Mutating a minibinder against a bacterial 4Fe-4S ferredoxin-type protein

The surface this binder covers is a patchwork of helices and loops, where aromatic and aliphatic side chains lie beside backbone groups open to hydrogen bonding. It belongs to a bacterial 4Fe-4S ferredoxin-type domain-containing protein, and the binder is a helical miniprotein of 81 residues. All structures here are predicted, and every outcome is computed from their interfaces rather than measured.

Target sequence: MIELIVADRCTGCGKCIEVCPNDVFAGFEGDQPTIARRGDCHTCFLCELYCPVDAIYVSPLADREPGLTEASIVASGFLGHFARANGWRAGRPLREPARPAAPTNAA

Starting binder, the first running best: PPHHLVGLGPIFMFGVDEGIRNGLMPSKRDVKSFEVSDEFVALTRRAVRELFNMDVSDDDVRQAWEKHKNSGILQKMLELD

Backbone model:
Amino acid sequence: MIELIVADRCTGCGKCIEVCPNDVFAGFEGDQPTIARRGDCHTCFLCELYCPVDAIYVSPLADREPGLTEASIVASGFLGHFARANGWRAGRPLREPARPAAPTNAA
Amino acid sequence: PPHHLVGLGPIFMFGVDEGIRNGLMPSKRDVKSFEVSDEFVALTRRAVRELFNMDVSDDDVRQAWEKHKNSGILQKMLELD
């Protein structure tokens, strides 16, 4: 579910309000959005995907991810990570068609 | 592992992506009429494992599809396309 908007990165563009199908975010154009209705988040990653400054972290978990802070997420490299893995960007997918060789998971 | 730890939204989103990438459905416009197959379920579970390092069941994939094939997520994806 939606976890964080990184204030130091957010420009207040309102794209996350525009793309959210469940009205999770609130705010006016030019103001920084807030997570007003976190419990209505269906974890679709659209807000993360369309954030032009990678200010949004969405966890793939159904509930809150334990131990998260803004500092920990910025340091982790996961800011925008799941959106970049998703093919639901306008115009084209981020991933190419599936590779024919089955992935061998190196332990 | 408890199934409620993994969001049904992510399963649906990456399942649609996998279905299109693997030629199982032509586009997002076909999601509502798409019949969930065992092949689709297996591809979706693999994608979730690779991207999130989490396991989901066949039932999780089927529930995610049932929940979200008519949800506002799909409508918004079509609008933003």

1. What does L51V do in the binder's third helix? It scores above the start and becomes the running best. Leucine only grazes the target's F82, A85 and R95, whereas valine rests against A85 and R99 and makes a backbone hydrogen bond to H81. Binder F14 trades target N86 for F82, and binder D17 and E18 form salt bridges with target R99. The shorter side chain may let this helix settle closer.

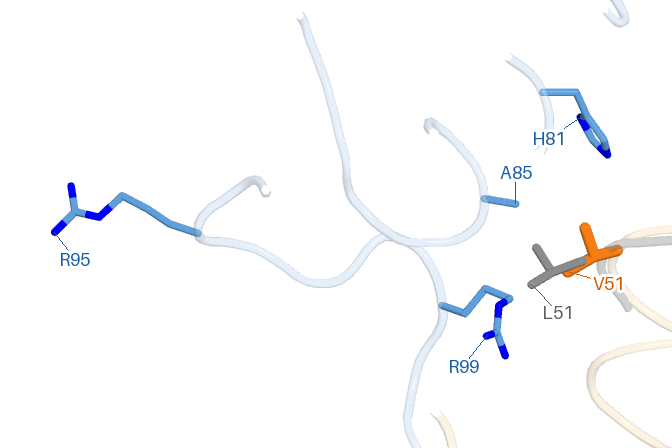
L51V is shown with the old side chain in gray, the new one in orange, and target H81, A85, R95 and R99 in blue. Dashes in these pictures mark polar contacts in a single prediction; a bond that most other predictions lack is treated as absent in the text.

2. How does M54I fare in the loop after that helix? It scores below the running best. Methionine lies against the target's L61, while isoleucine hardly reaches P60 or L61. A side chain that branches next to the backbone seems less able to span this gap.

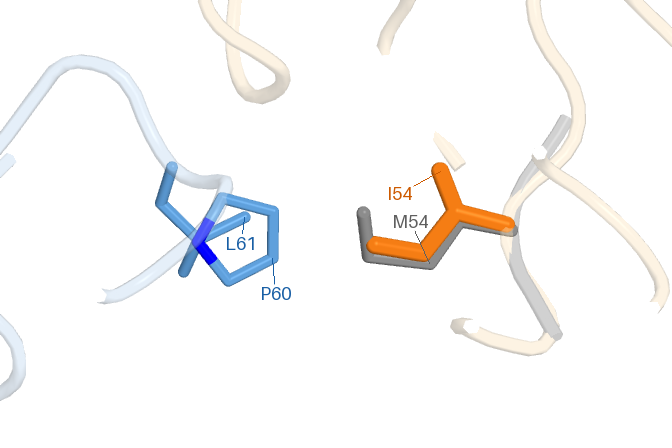
M54I appears beside target P60 and L61.

3. What happens with M13E + K76Y, in the first and fifth helices? The pair scores far below the running best. Binder M13 had touched target C44, and binder K76 had lain along target V19, P21 and L46 while hydrogen bonding to the backbone of E18. The mutant cannot be placed reliably, so its contacts are unknown. Either a charge at a nonpolar contact or a rigid ring in place of lysine could be responsible.

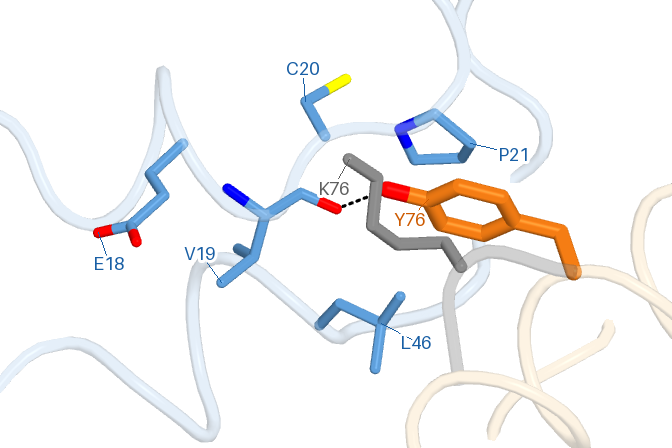
K76Y is drawn with target E18, V19, C20, P21 and L46.

4. Where does K32Q, in the second helix, land? This step scores below the running best. Neither lysine nor glutamine keeps a contact with the target. Elsewhere, binder D17 and R21 pick up target N86, and binder N22 leaves target A101, but these shifts do not clearly explain the drop.

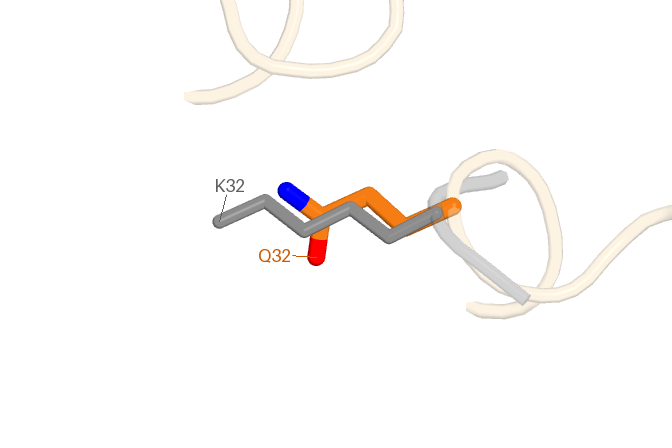
K32Q is shown with no target residue near enough to draw.

5. What comes of P10I + F14W in the first helix? Together they score far below the running best. Isoleucine keeps proline's contacts with target F45 and P60 and adds a backbone hydrogen bond with T43. Tryptophan gives up target F82 for F45, L49 and N86, while binder D17 and R21 lose their bonds to target R99. The added bulk may unseat the helix despite the new contacts.

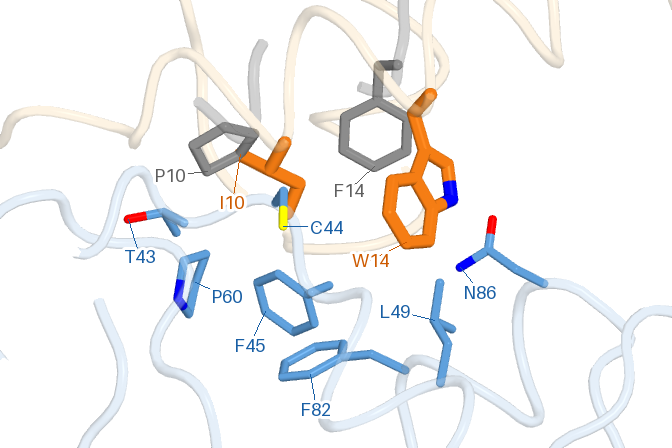
P10I + F14W is shown among target T43, F45, L49, P60, F82 and N86.

6. How does the third helix take F52W? The mutation scores below the running best. Phenylalanine nestles among the target's F45, P60, H81 and F82, and tryptophan keeps all but H81. This largely nonpolar hollow appears better matched to the smaller ring.

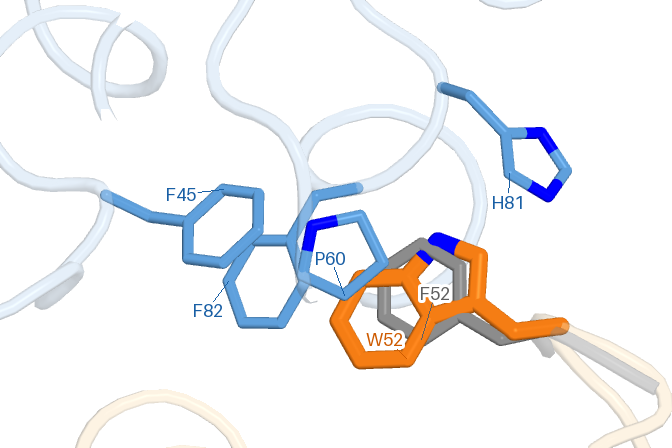
F52W sits beside target F45, P60, H81 and F82.

7. What about M13I + R21K, both in the first helix? This variant scores below the running best. Isoleucine retains target C44 and adds F82, but lysine keeps none of arginine's contacts with target R99 and A101. The salt bridges from binder D17 and E18 disappear too. Arginine may help hold that target loop, though this step cannot separate the mutations.

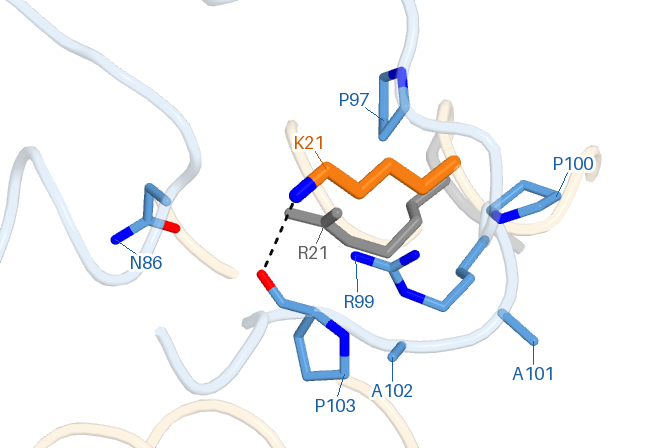
R21K is drawn with target residues including N86, R99 and A101.

8. What follows from changing adjacent first-helix residues with M13L + F14Y? The design scores far below the running best. Leucine touches target F45 as well as C44. Tyrosine exchanges phenylalanine's packing against target F82 for hydrogen bonds to the backbone of F82 and N86. The binder shifts, and its D17 and R21 lose their bonds to target R99, perhaps because the new hydroxyl needs a polar partner.

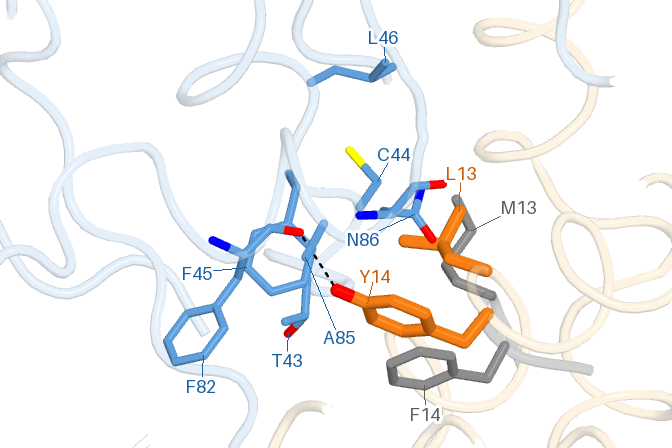
M13L + F14Y appears with target C44, F45, F82, A85 and N86.

9. What is the effect of E50V in the third helix? It scores far below the running best. Glutamate only brushes the target's R99, and the valine variant yields no dependable placement. Lost charge attraction or valine's poorer fit to a helix could contribute, but so faint a contact does not explain so large a fall.

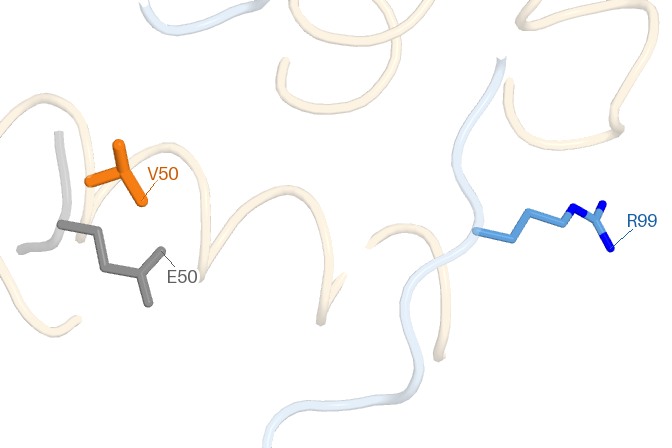
E50V is shown near target R99.

10. How does A47L + L80F compare? The combination scores far below the running best. In the third helix, alanine's glancing contact with target R99 is gone with leucine. Near the binder's end, phenylalanine keeps target V19 and Y50 and adds E18. Binder D17, E18 and R21 all lose bonds to target R99, so the larger residue at 47 may disturb that loop, although neither mutation is tested alone.

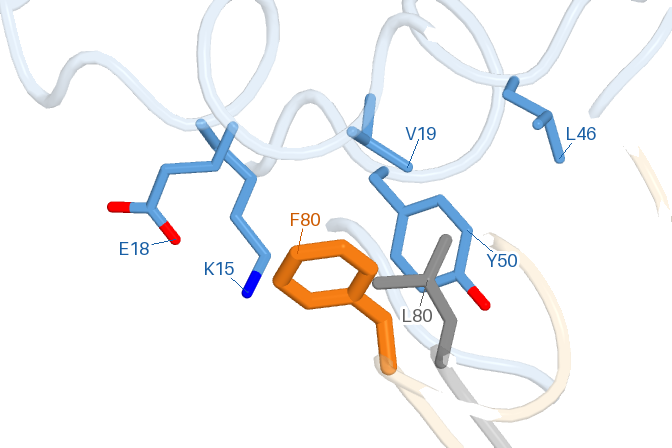
L80F is drawn with target K15, E18, V19, L46 and Y50.

11. What results from D17M + G72P, in the first and fifth helices? The pair scores above the running best and is carried forward. Methionine exchanges aspartate's salt bridge with target R99 for packing against N86, so that bridge is dispensable here. Proline, like glycine, skims target P21, and it also approaches N22. New packing or a stiffer backbone could account for the gain.

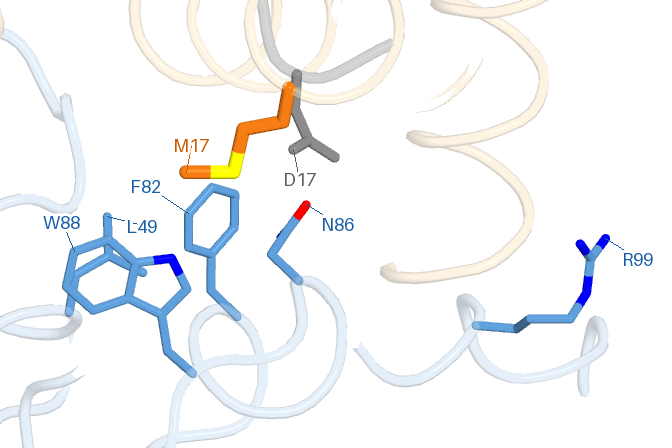
D17M appears with target L49, F82, N86, W88 and R99.

12. Where does P1S + P10A leave the design? It scores above the running best and takes its place. Binder position 1 has no lasting target contact either way. In the first helix, alanine keeps target T43 and F45, releases P60 and forms a backbone hydrogen bond with T43, while binder M54 now reaches target P60. Alanine has the backbone NH that proline lacks, a plausible but unisolated source of the gain.

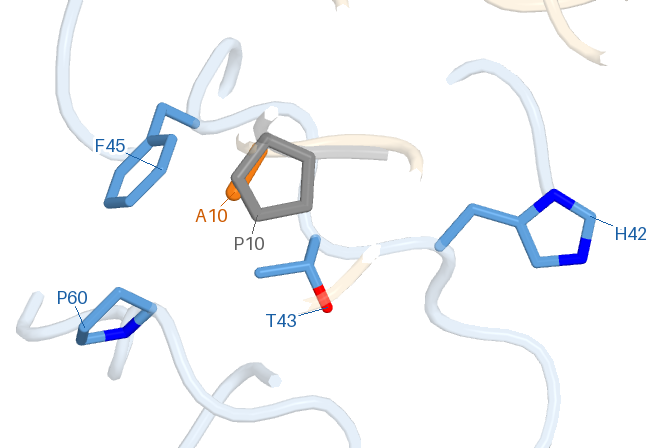
P10A is shown with target H42, T43, F45 and P60.

13. What does I20V do in the first helix? It scores about level with the running best and is not kept. Neither side chain steadily engages the target, which fits the lack of change.

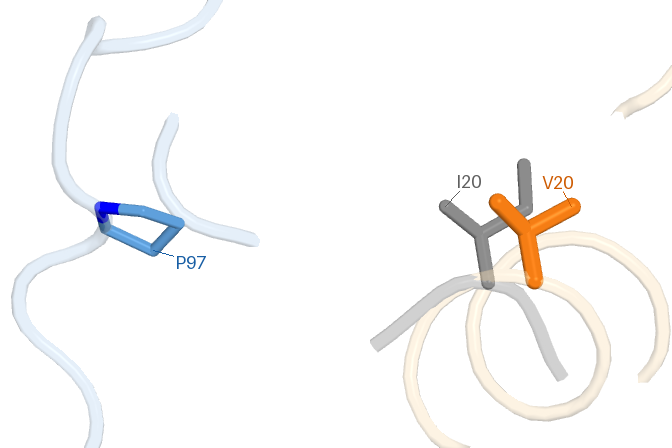
I20V is drawn near target P97.

14. What happens when A10P + P72G restores the starting residues at those positions? The result scores below the running best. Proline at 10 regains target P60 but forfeits the backbone hydrogen bond with T43. Binder P72, which by now rests on target P21, gives way to a glycine that scarcely meets it. At least one of these positions evidently matters.

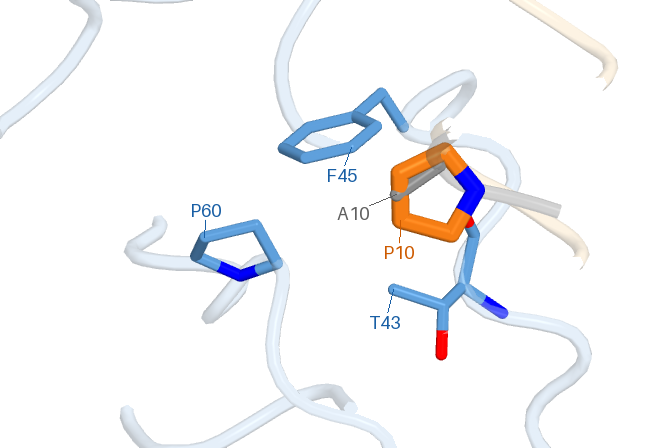
A10P appears beside target T43, F45 and P60.

15. How does G23W + I73R turn out? It scores far below the running best. Binder position 23, in a loop, makes no stable target contact before or after. In the fifth helix, isoleucine's contact with target C44 is replaced by arginine's with P21 and N22, and binder K76 loses target L46. Lost nonpolar packing may be the cost, or the loop may need glycine's flexibility.

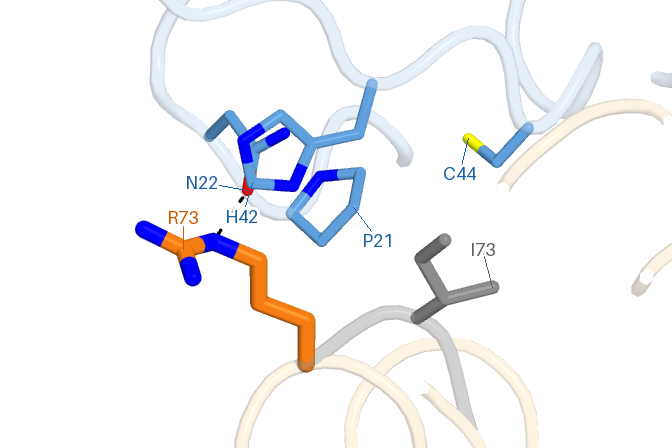
I73R is shown with target P21, N22, H42 and C44.

16. What about P72N in the fifth helix? The two designs score much the same, and proline stays. Asparagine only skims target P21 and N22, where proline sat against P21, suggesting that neither this packing nor the ring is essential.

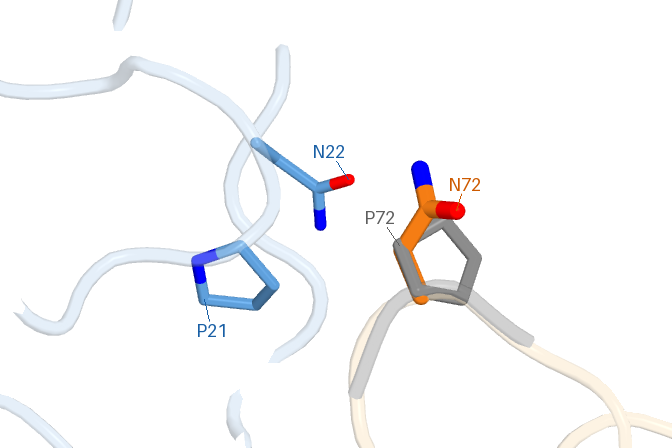
P72N is drawn with target P21 and N22.

17. How does the loop after the third helix respond to M54L? The mutation scores on a par with the running best, which is retained. Leucine keeps target P60 but lets go of L61. Set beside isoleucine in step 2, though on a different background, this suggests that firm contact with either residue may suffice.

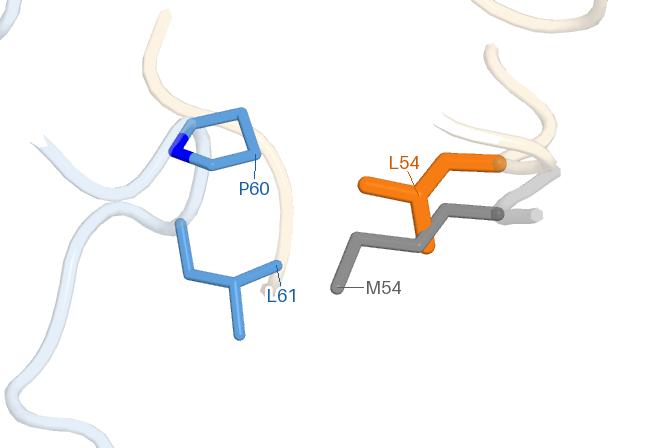
M54L appears next to target P60 and L61.

The overall best is the design from step 12, carrying P1S + P10A + D17M + L51V + G72P. It scores far above the start, and its interface is predicted with confidence.

Final sequence: SPHHLVGLGAIFMFGVMEGIRNGLMPSKRDVKSFEVSDEFVALTRRAVREVFNMDVSDDDVRQAWEKHKNSPILQKMLELD

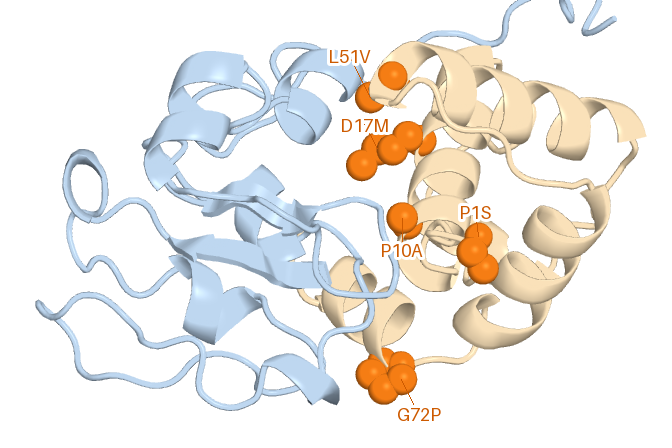
The whole final complex shows the target in pale blue, the binder in pale orange, and side chains that differ from the start as orange spheres.

The predictions favor a binder that pairs backbone with this target's backbone and covers its nonpolar patches with closely fitted side chains. Binder L5, G7 and A10 hydrogen bond to the backbone of target A62, P60 and T43, respectively. Phenylalanine at binder 52 fills the hollow around target F45 and F82, with binder F14 also against F82. Valine is preferred to leucine at 51, the only gain traced to a single mutation, and methionine or leucine suits 54. Alanine at 10 and methionine at 17 are favored as members of pairs, while 72 accepts proline or asparagine. Binder M13 and I73 cover target C44, and binder K76, M77 and L80 spread over target V19, L46 and Y50.

The predictions disfavor tryptophan at binder 52, isoleucine at 54, and the mutations K32Q and E50V, even though those last two residues make little or no contact. On the less direct evidence of paired mutations, they also weigh against larger rings at 14, charges at 13 or 73, added bulk at 23, 47 or 80, and replacing R21 or K76.